Designing a minibinder against a bacterial PTS EIIB type-3 domain-containing protein

Target sequence: MIHIMLVCNAGMSTSMLMNKMIEAAKLQDVDAEIWAIPDARLNEEWKKADVILLGPQVSYLKSRVETITAGNVPVEAIPMLDYGRMNGPGVLTMALQMKQ

Starting binder: MRRRRRFRNRRRRRIIIILKIIYKILEILIKILDTIAEYLYYEDKRRNPGPPPGQLTPGEQIILFLVDLQAELEEMKYLTQQEIDRLAQ

Co-folded model of the target and the binder:
Amino acid sequence: MIHIMLVCNAGMSTSMLMNKMIEAAKLQDVDAEIWAIPDARLNEEWKKADVILLGPQVSYLKSRVETITAGNVPVEAIPMLDYGRMNGPGVLTMALQMKQ
Amino acid sequence: MRRRRRFRNRRRRRIIIILKIIYKILEILIKILDTIAEYLYYEDKRRNPGPPPGQLTPGEQIILFLVDLQAELEEMKYLTQQEIDRLAQ
Repeated sequence: MIHIMLVCNAGMSTSMLMNKMIEAAKLQDVDAEIWAIPDARLNEEWKKADVILLGPQVSYLKSRVETITAGNVPVEAIPMLDYGRMNGPGVLTMALQMKQ
Repeated sequence: MRRRRRFRNRRRRRIIIILKIIYKILEILIKILDTIAEYLYYEDKRRNPGPPPGQLTPGEQIILFLVDLQAELEEMKYLTQQEIDRLAQ
């Protein structure tokens, strides 16, 4: 099972993308746990994650997240186009590649 | 000396209150932009059914602009919270 944590403070748009990622995981038979947190909960939650994806709105946090995790968890910002188009399959594929 | 310390503490508390108001305003603006972006996403899908085009639609261009603006507001919100925390120490 891969644990994919999204970091974003906007609730509705994150829920939309997260649901599309969950849909894609079911269709591809990928065993994934996908959830979202606000950045304030990073210190509490990061150890549960295999990969961390940042919403583009909080992409400026990448270096801070890398510091908090001491480089133990791969961190990337979701590409703007994938986010704006709600490309759940594309973002899921990106997360699986980051785990490798 | 006592009066100076009390005046500084009151000023500090007043600044914290102002920063909390600013934080809330930024939060509200971000939520408004998120709602607008959602509306535009569904309108764009209604007007452009089928697979995503190679070039950005006008609706998608506006959505990405709103996301960039949200990113700036989120950073301002983060810095505001950091200053609140610093003053509360």

All structures and binding outcomes here are predicted by computer, not measured in a laboratory.

1. With E38A/E60S/L64V in place, the binder is predicted to underperform the starting design. Originally, Glu38 in its first helix rests against target Met12 and Met16, while in its second helix Glu60 forms a salt bridge with target Arg85 and Leu64 touches target Met80. The variant cannot be placed reliably. Every replacement shortens a side chain, which may cost contact, but their effects cannot be separated.

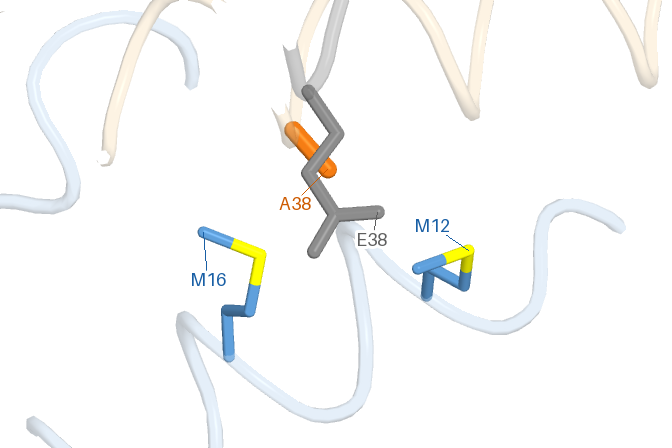
E38A beside target Met12 and Met16, with the old side chain gray, the new one orange and target residues blue. Here and below, any dashes link polar atoms that lie close in one sampled model; only those that persist from model to model count as bonds in the text.

2. E27Q is expected to make little or no difference to binding. Neither glutamate nor glutamine at this first-helix position touches the target consistently, so the charge seems to matter little. Elsewhere, binder Tyr78 loses its hydrogen bond to target Arg64 without evident cost. The starting design stays.

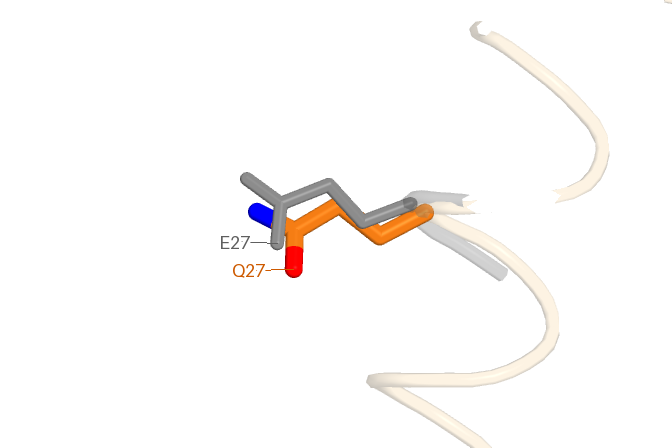
E27Q, with no target residue near enough to draw.

3. P53Y/V67N/E74W is worth a look, because it greatly impairs predicted binding. Beforehand, the backbone of binder Pro53, in the loop, hydrogen-bonds to target Arg85. Binder Val67 meets target Pro56, Gln57, Met80 and Tyr83, and binder Glu74 hydrogen-bonds to target Asn9 and Tyr60. No dependable complex emerges afterward. A polar asparagine in a largely nonpolar patch, a bulky tryptophan or an altered loop could each be responsible.

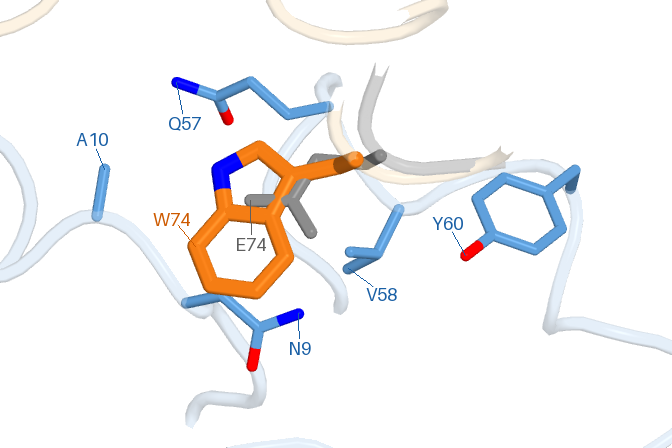
E74W, overlaid on the earlier pose, near target Asn9, Gln57 and Tyr60.

4. With E38V/L64F/Q70M in place, the binder outperforms the starting design in the prediction. Binder Val38 keeps target Met12 and Met16 and adds Ser13. Binder Phe64 reaches beyond target Met80 to Leu81, and binder Met70 lies against target Gln57 without the glutamine's hydrogen bond. Nonpolar side chains plausibly suit this methionine-rich surface, though this design credits none individually. It becomes the best design so far.

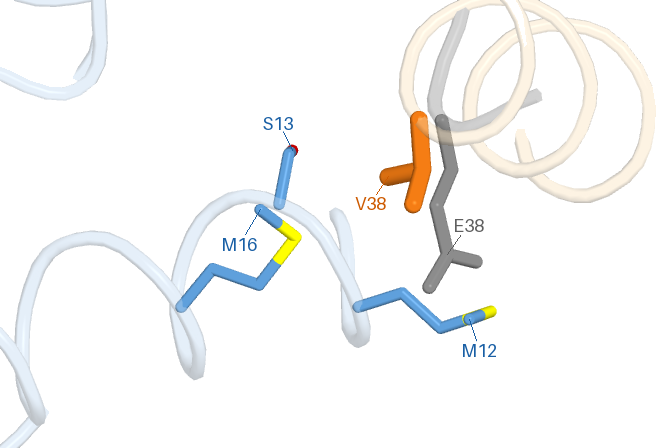
E38V beside target Met12, Ser13 and Met16.

5. E60D is predicted to impair binding severely. Binder Glu60 both leans on target Arg85 and pairs with its charge, whereas with aspartate the binder's placement becomes uncertain. The replacement keeps the charge and removes just one methylene group, and the contacts do not explain so large a loss. Design 4 stays.

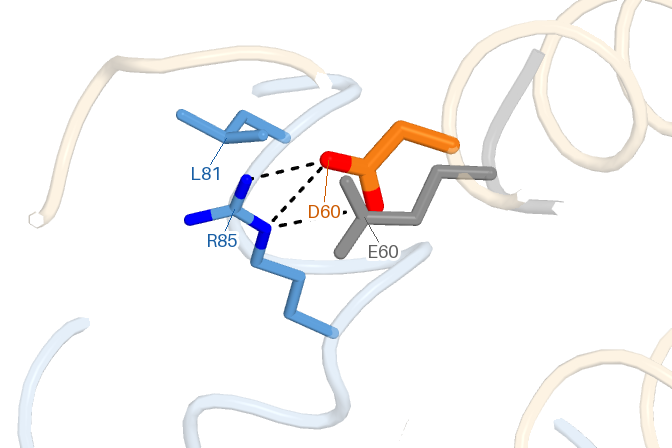
E60D near target Leu81 and Arg85.

6. D34N is of interest because it sharply weakens predicted binding. Asp34, in the binder's first helix, hydrogen-bonds to target Ser13 and to the backbone of target Met12 and Ser13. The asparagine variant has no trustworthy pose. Backbone NH groups near the start of a helix often welcome a carboxylate, so the similarly sized but neutral amide is probably a poor substitute.

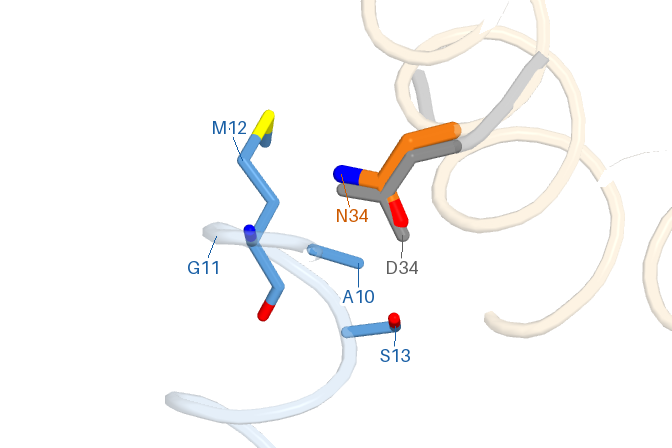
D34N, overlaid on the earlier pose, near target Ala10, Gly11, Met12 and Ser13.

7. With P52D/E60Q/A71Y in place, the binder is expected to fall far below the best design so far. Binder Pro52 and Glu60 previously flank target Arg85, and binder Ala71 sits against target Gln57. The new arrangement is unresolved. Glutamine cannot make the salt bridge, tyrosine may crowd the space alanine occupies, and losing proline may loosen the loop, but no cause is isolated.

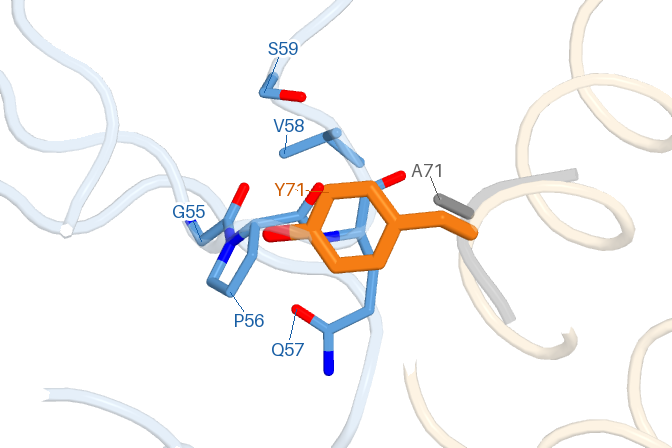
A71Y, overlaid on the earlier pose, near target Pro56, Gln57 and Val58.

8. V67I is predicted to improve binding. In design 4, binder Val67 touches target Pro56, Gln57 and Met80. Isoleucine keeps these and recovers the contact with target Tyr83 seen in the starting design. Its extra methylene likely fills the patch better while preserving valine's branched, nonpolar character. This is now the best design so far.

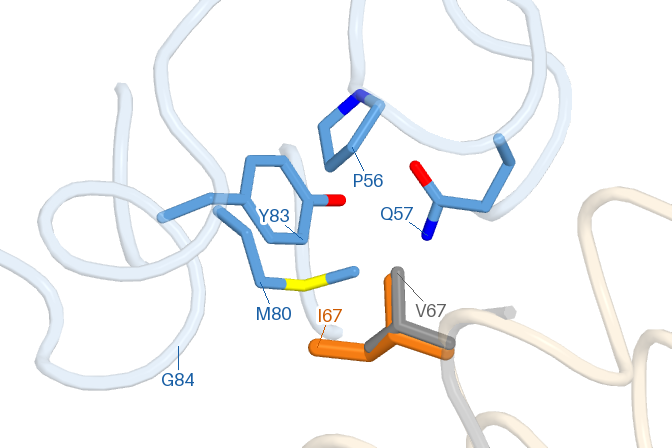
V67I among target Pro56, Gln57, Met80, Tyr83 and Gly84.

9. P52R/Q55E/E60F merits attention because it greatly reduces predicted binding. All these binder positions face target Arg85. Arg52 only grazes it where proline made firm contact, and Phe60 touches it without a salt bridge. Glu55 gains a backbone hydrogen bond to it, but binder Pro53 loses its own. Trading a complementary charge for a nearby positive one is a plausible, unproven cause.

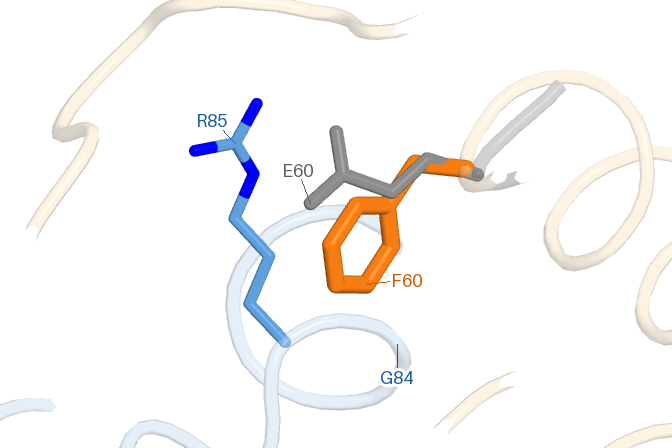
E60F beside target Gly84 and Arg85.

10. With E60D in place, the binder is predicted to outperform the best design so far. Binder Asp60 gives up glutamate's close packing against target Arg85 but keeps the salt bridge, and binder Gln55 gains a backbone hydrogen bond to that arginine. The same replacement fares very badly in design 5, where the only sequence difference is Val67 instead of Ile67. The contacts do not explain this reversal, so aspartate's advantage may depend on context or reflect uncertainty in the prediction. Asp60 is carried forward.

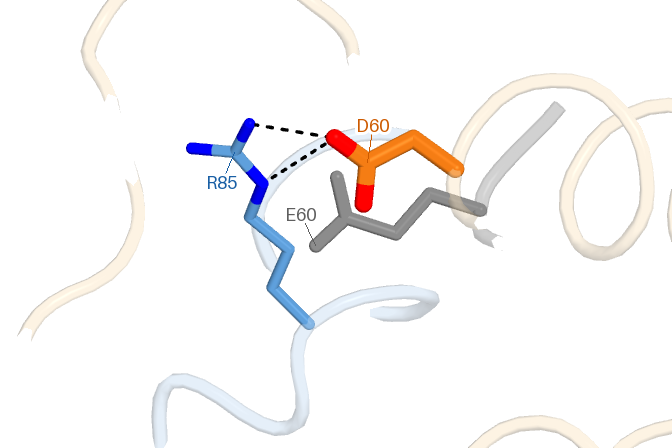
E60D beside target Arg85.

11. F64Y is expected to impair binding a great deal. Binder Phe64 now lies against target Met80, Leu81 and Gly84. Tyrosine adds a hydrogen bond to the target's Leu81 backbone but loses Gly84. Accommodating the hydroxyl may shift the ring from a snug nonpolar fit, a cost the new bond does not repay.

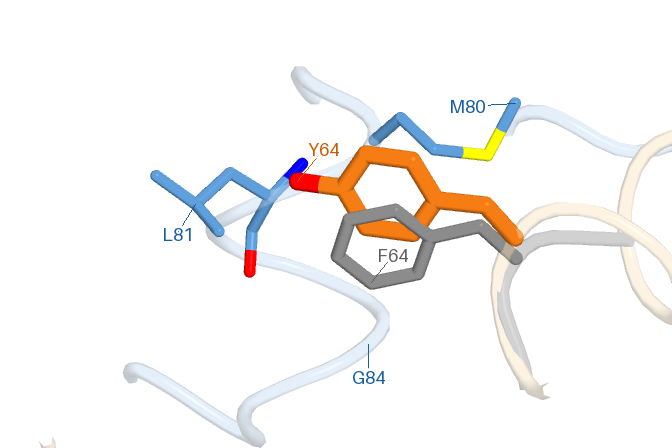
F64Y beside target Met80, Leu81 and Gly84.

12. E74S is worth examining because it lowers predicted binding. Binder Ser74 retains the hydrogen bond to target Asn9 and the backbone hydrogen bond to target Tyr60, and it touches that tyrosine. However, it loses glutamate's packing against target Asn9, Gln57 and Val58. This suggests that the longer side chain contributes through surface coverage as well as polarity.

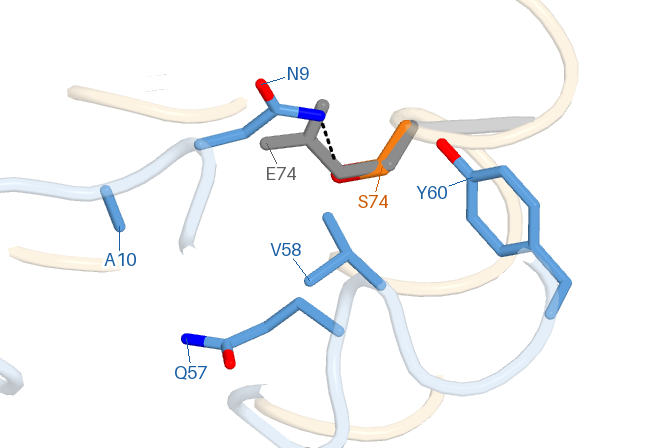
E74S near target Asn9, Gln57, Val58 and Tyr60.

13. With D60Y/I63M/D68N in place, the modelled binder badly underperforms the best design so far. Binder Tyr60 touches target Arg85 without a salt bridge, and binder Pro53 and Gln55 lose their backbone hydrogen bonds to it. Binder Met63 meets target Gly84 more fully than isoleucine does, while binder position 68 still only brushes target Met80. The disrupted arginine site is the likeliest cause, though it is not isolated.

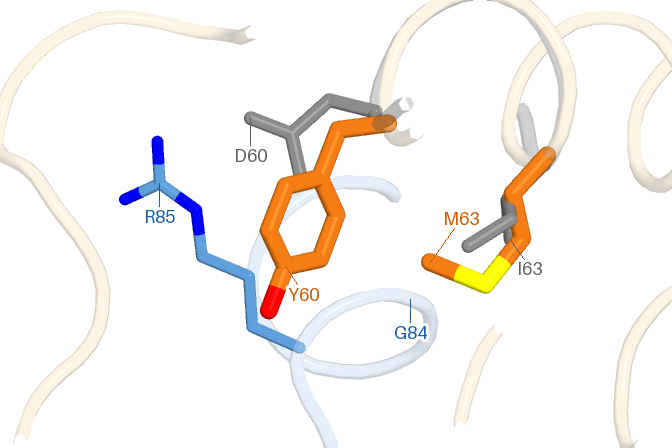
D60Y and I63M beside target Gly84 and Arg85.

14. Y41T/P53Q/Y78K is predicted to weaken binding drastically. Beforehand, binder Tyr41 spans target Met16, Arg85 and Met86, and binder Pro53 bonds to that arginine through its backbone. Binder Tyr78 covers target Tyr60, Leu61 and Arg64. The variant finds no convincing position. Losing the aromatic rings, changing the loop or placing lysine near an arginine could all contribute.

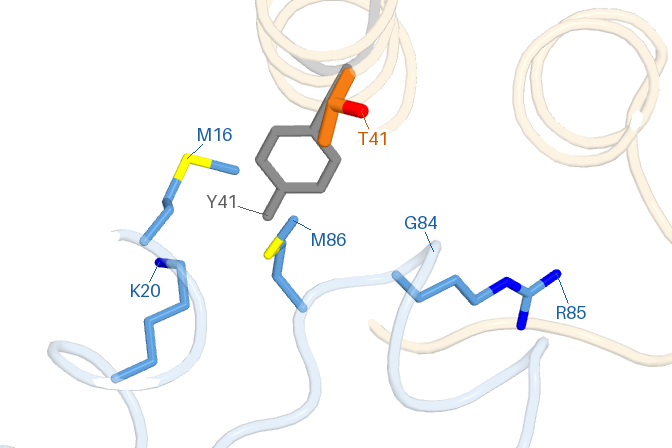
Y41T, overlaid on the earlier pose, near target Met16, Arg85 and Met86.

15. V38E deserves a look because it markedly impairs predicted binding. Restoring the binder's original glutamate keeps contact with target Met12 and Met16 but loses Ser13, and binder Met70 also parts from target Gln57. This reversal isolates a replacement from design 4 and supports valine, presumably because a compact nonpolar group suits the methionines better than a charge does.

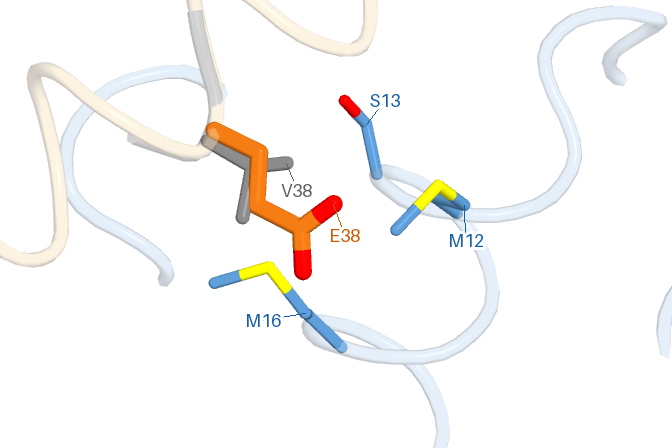
V38E beside target Met12, Ser13 and Met16.

16. With K77Q in place, the binder is predicted to trail the best design so far by a wide margin. Lys77, in the binder's second helix, only skims target Asn9, yet the glutamine variant cannot be positioned with confidence. So slight a contact does not explain the result.

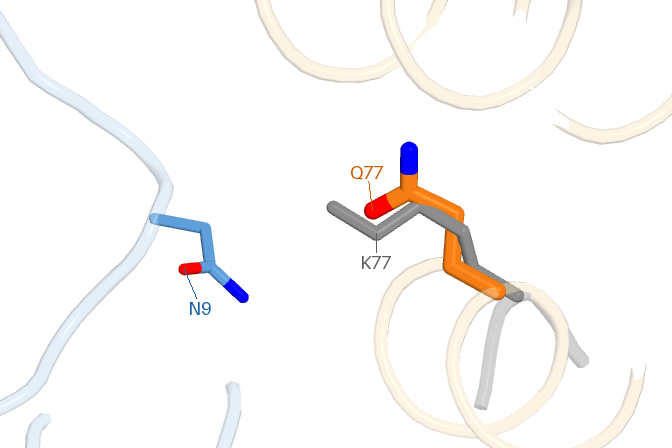
K77Q, overlaid on the earlier pose, near target Asn9.

17. Y41Q is expected to impair binding heavily. Binder Tyr41 lies across target Met16, Arg85 and Met86, and with glutamine no reliable complex is found. A broad aromatic ring can cover methionines and the flat face of an arginine, which a flexible amide is unlikely to do as well. This also fits the threonine variant in design 14.

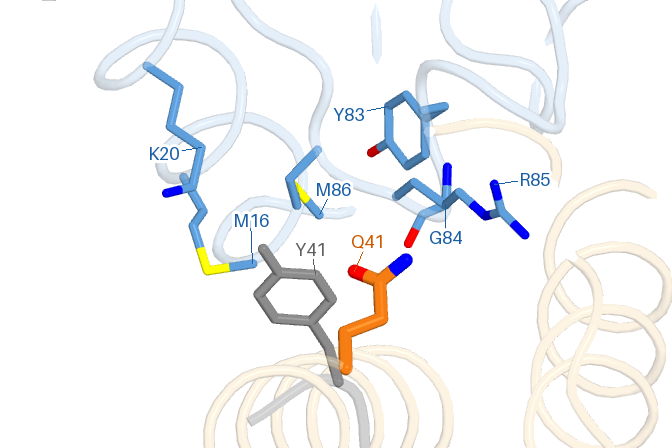
Y41Q, overlaid on the earlier pose, near target Met16, Arg85 and Met86.

The best design overall is design 10, which carries E38V/E60D/L64F/V67I/Q70M. Its interface is modelled with confidence, and it is predicted to bind far better than the starting design.

Final binder: MRRRRRFRNRRRRRIIIILKIIYKILEILIKILDTIAVYLYYEDKRRNPGPPPGQLTPGDQIIFFLIDLMAELEEMKYLTQQEIDRLAQ

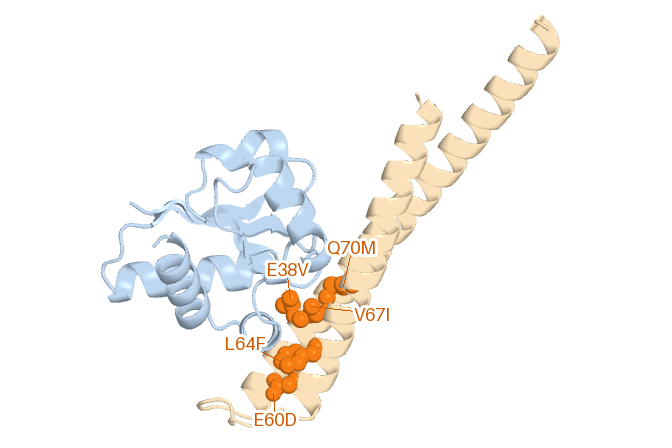
The final complex, with the target pale blue, the binder pale orange and side chains that differ from the start as orange spheres.

The predictions favor nonpolar coverage of this target's methionines, combined with well-placed acids. On the binder's first helix, they favor Asp34 against the target's Met12 and Ser13 backbone, compact Val38 against target Met12 and Met16, and aromatic Tyr41 across target Met16, Arg85 and Met86. On the second helix, they favor Phe64 and Ile67 around target Met80, and the long Glu74 beside target Asn9, Gln57 and Val58. Target Arg85 appears to want an acid at binder position 60, supported by the loop backbone, with aspartate preferred only alongside Ile67. Binder Met70 and Tyr78 also contact the target, though neither is tested alone.

The predictions disfavor neutralizing binder position 34, charging 38, removing the ring at 41, adding a hydroxyl at 64, shortening 74 to serine and, for unclear reasons, replacing Lys77 with glutamine. Every design without an acid at binder position 60 also fares worse, although each carries other replacements too.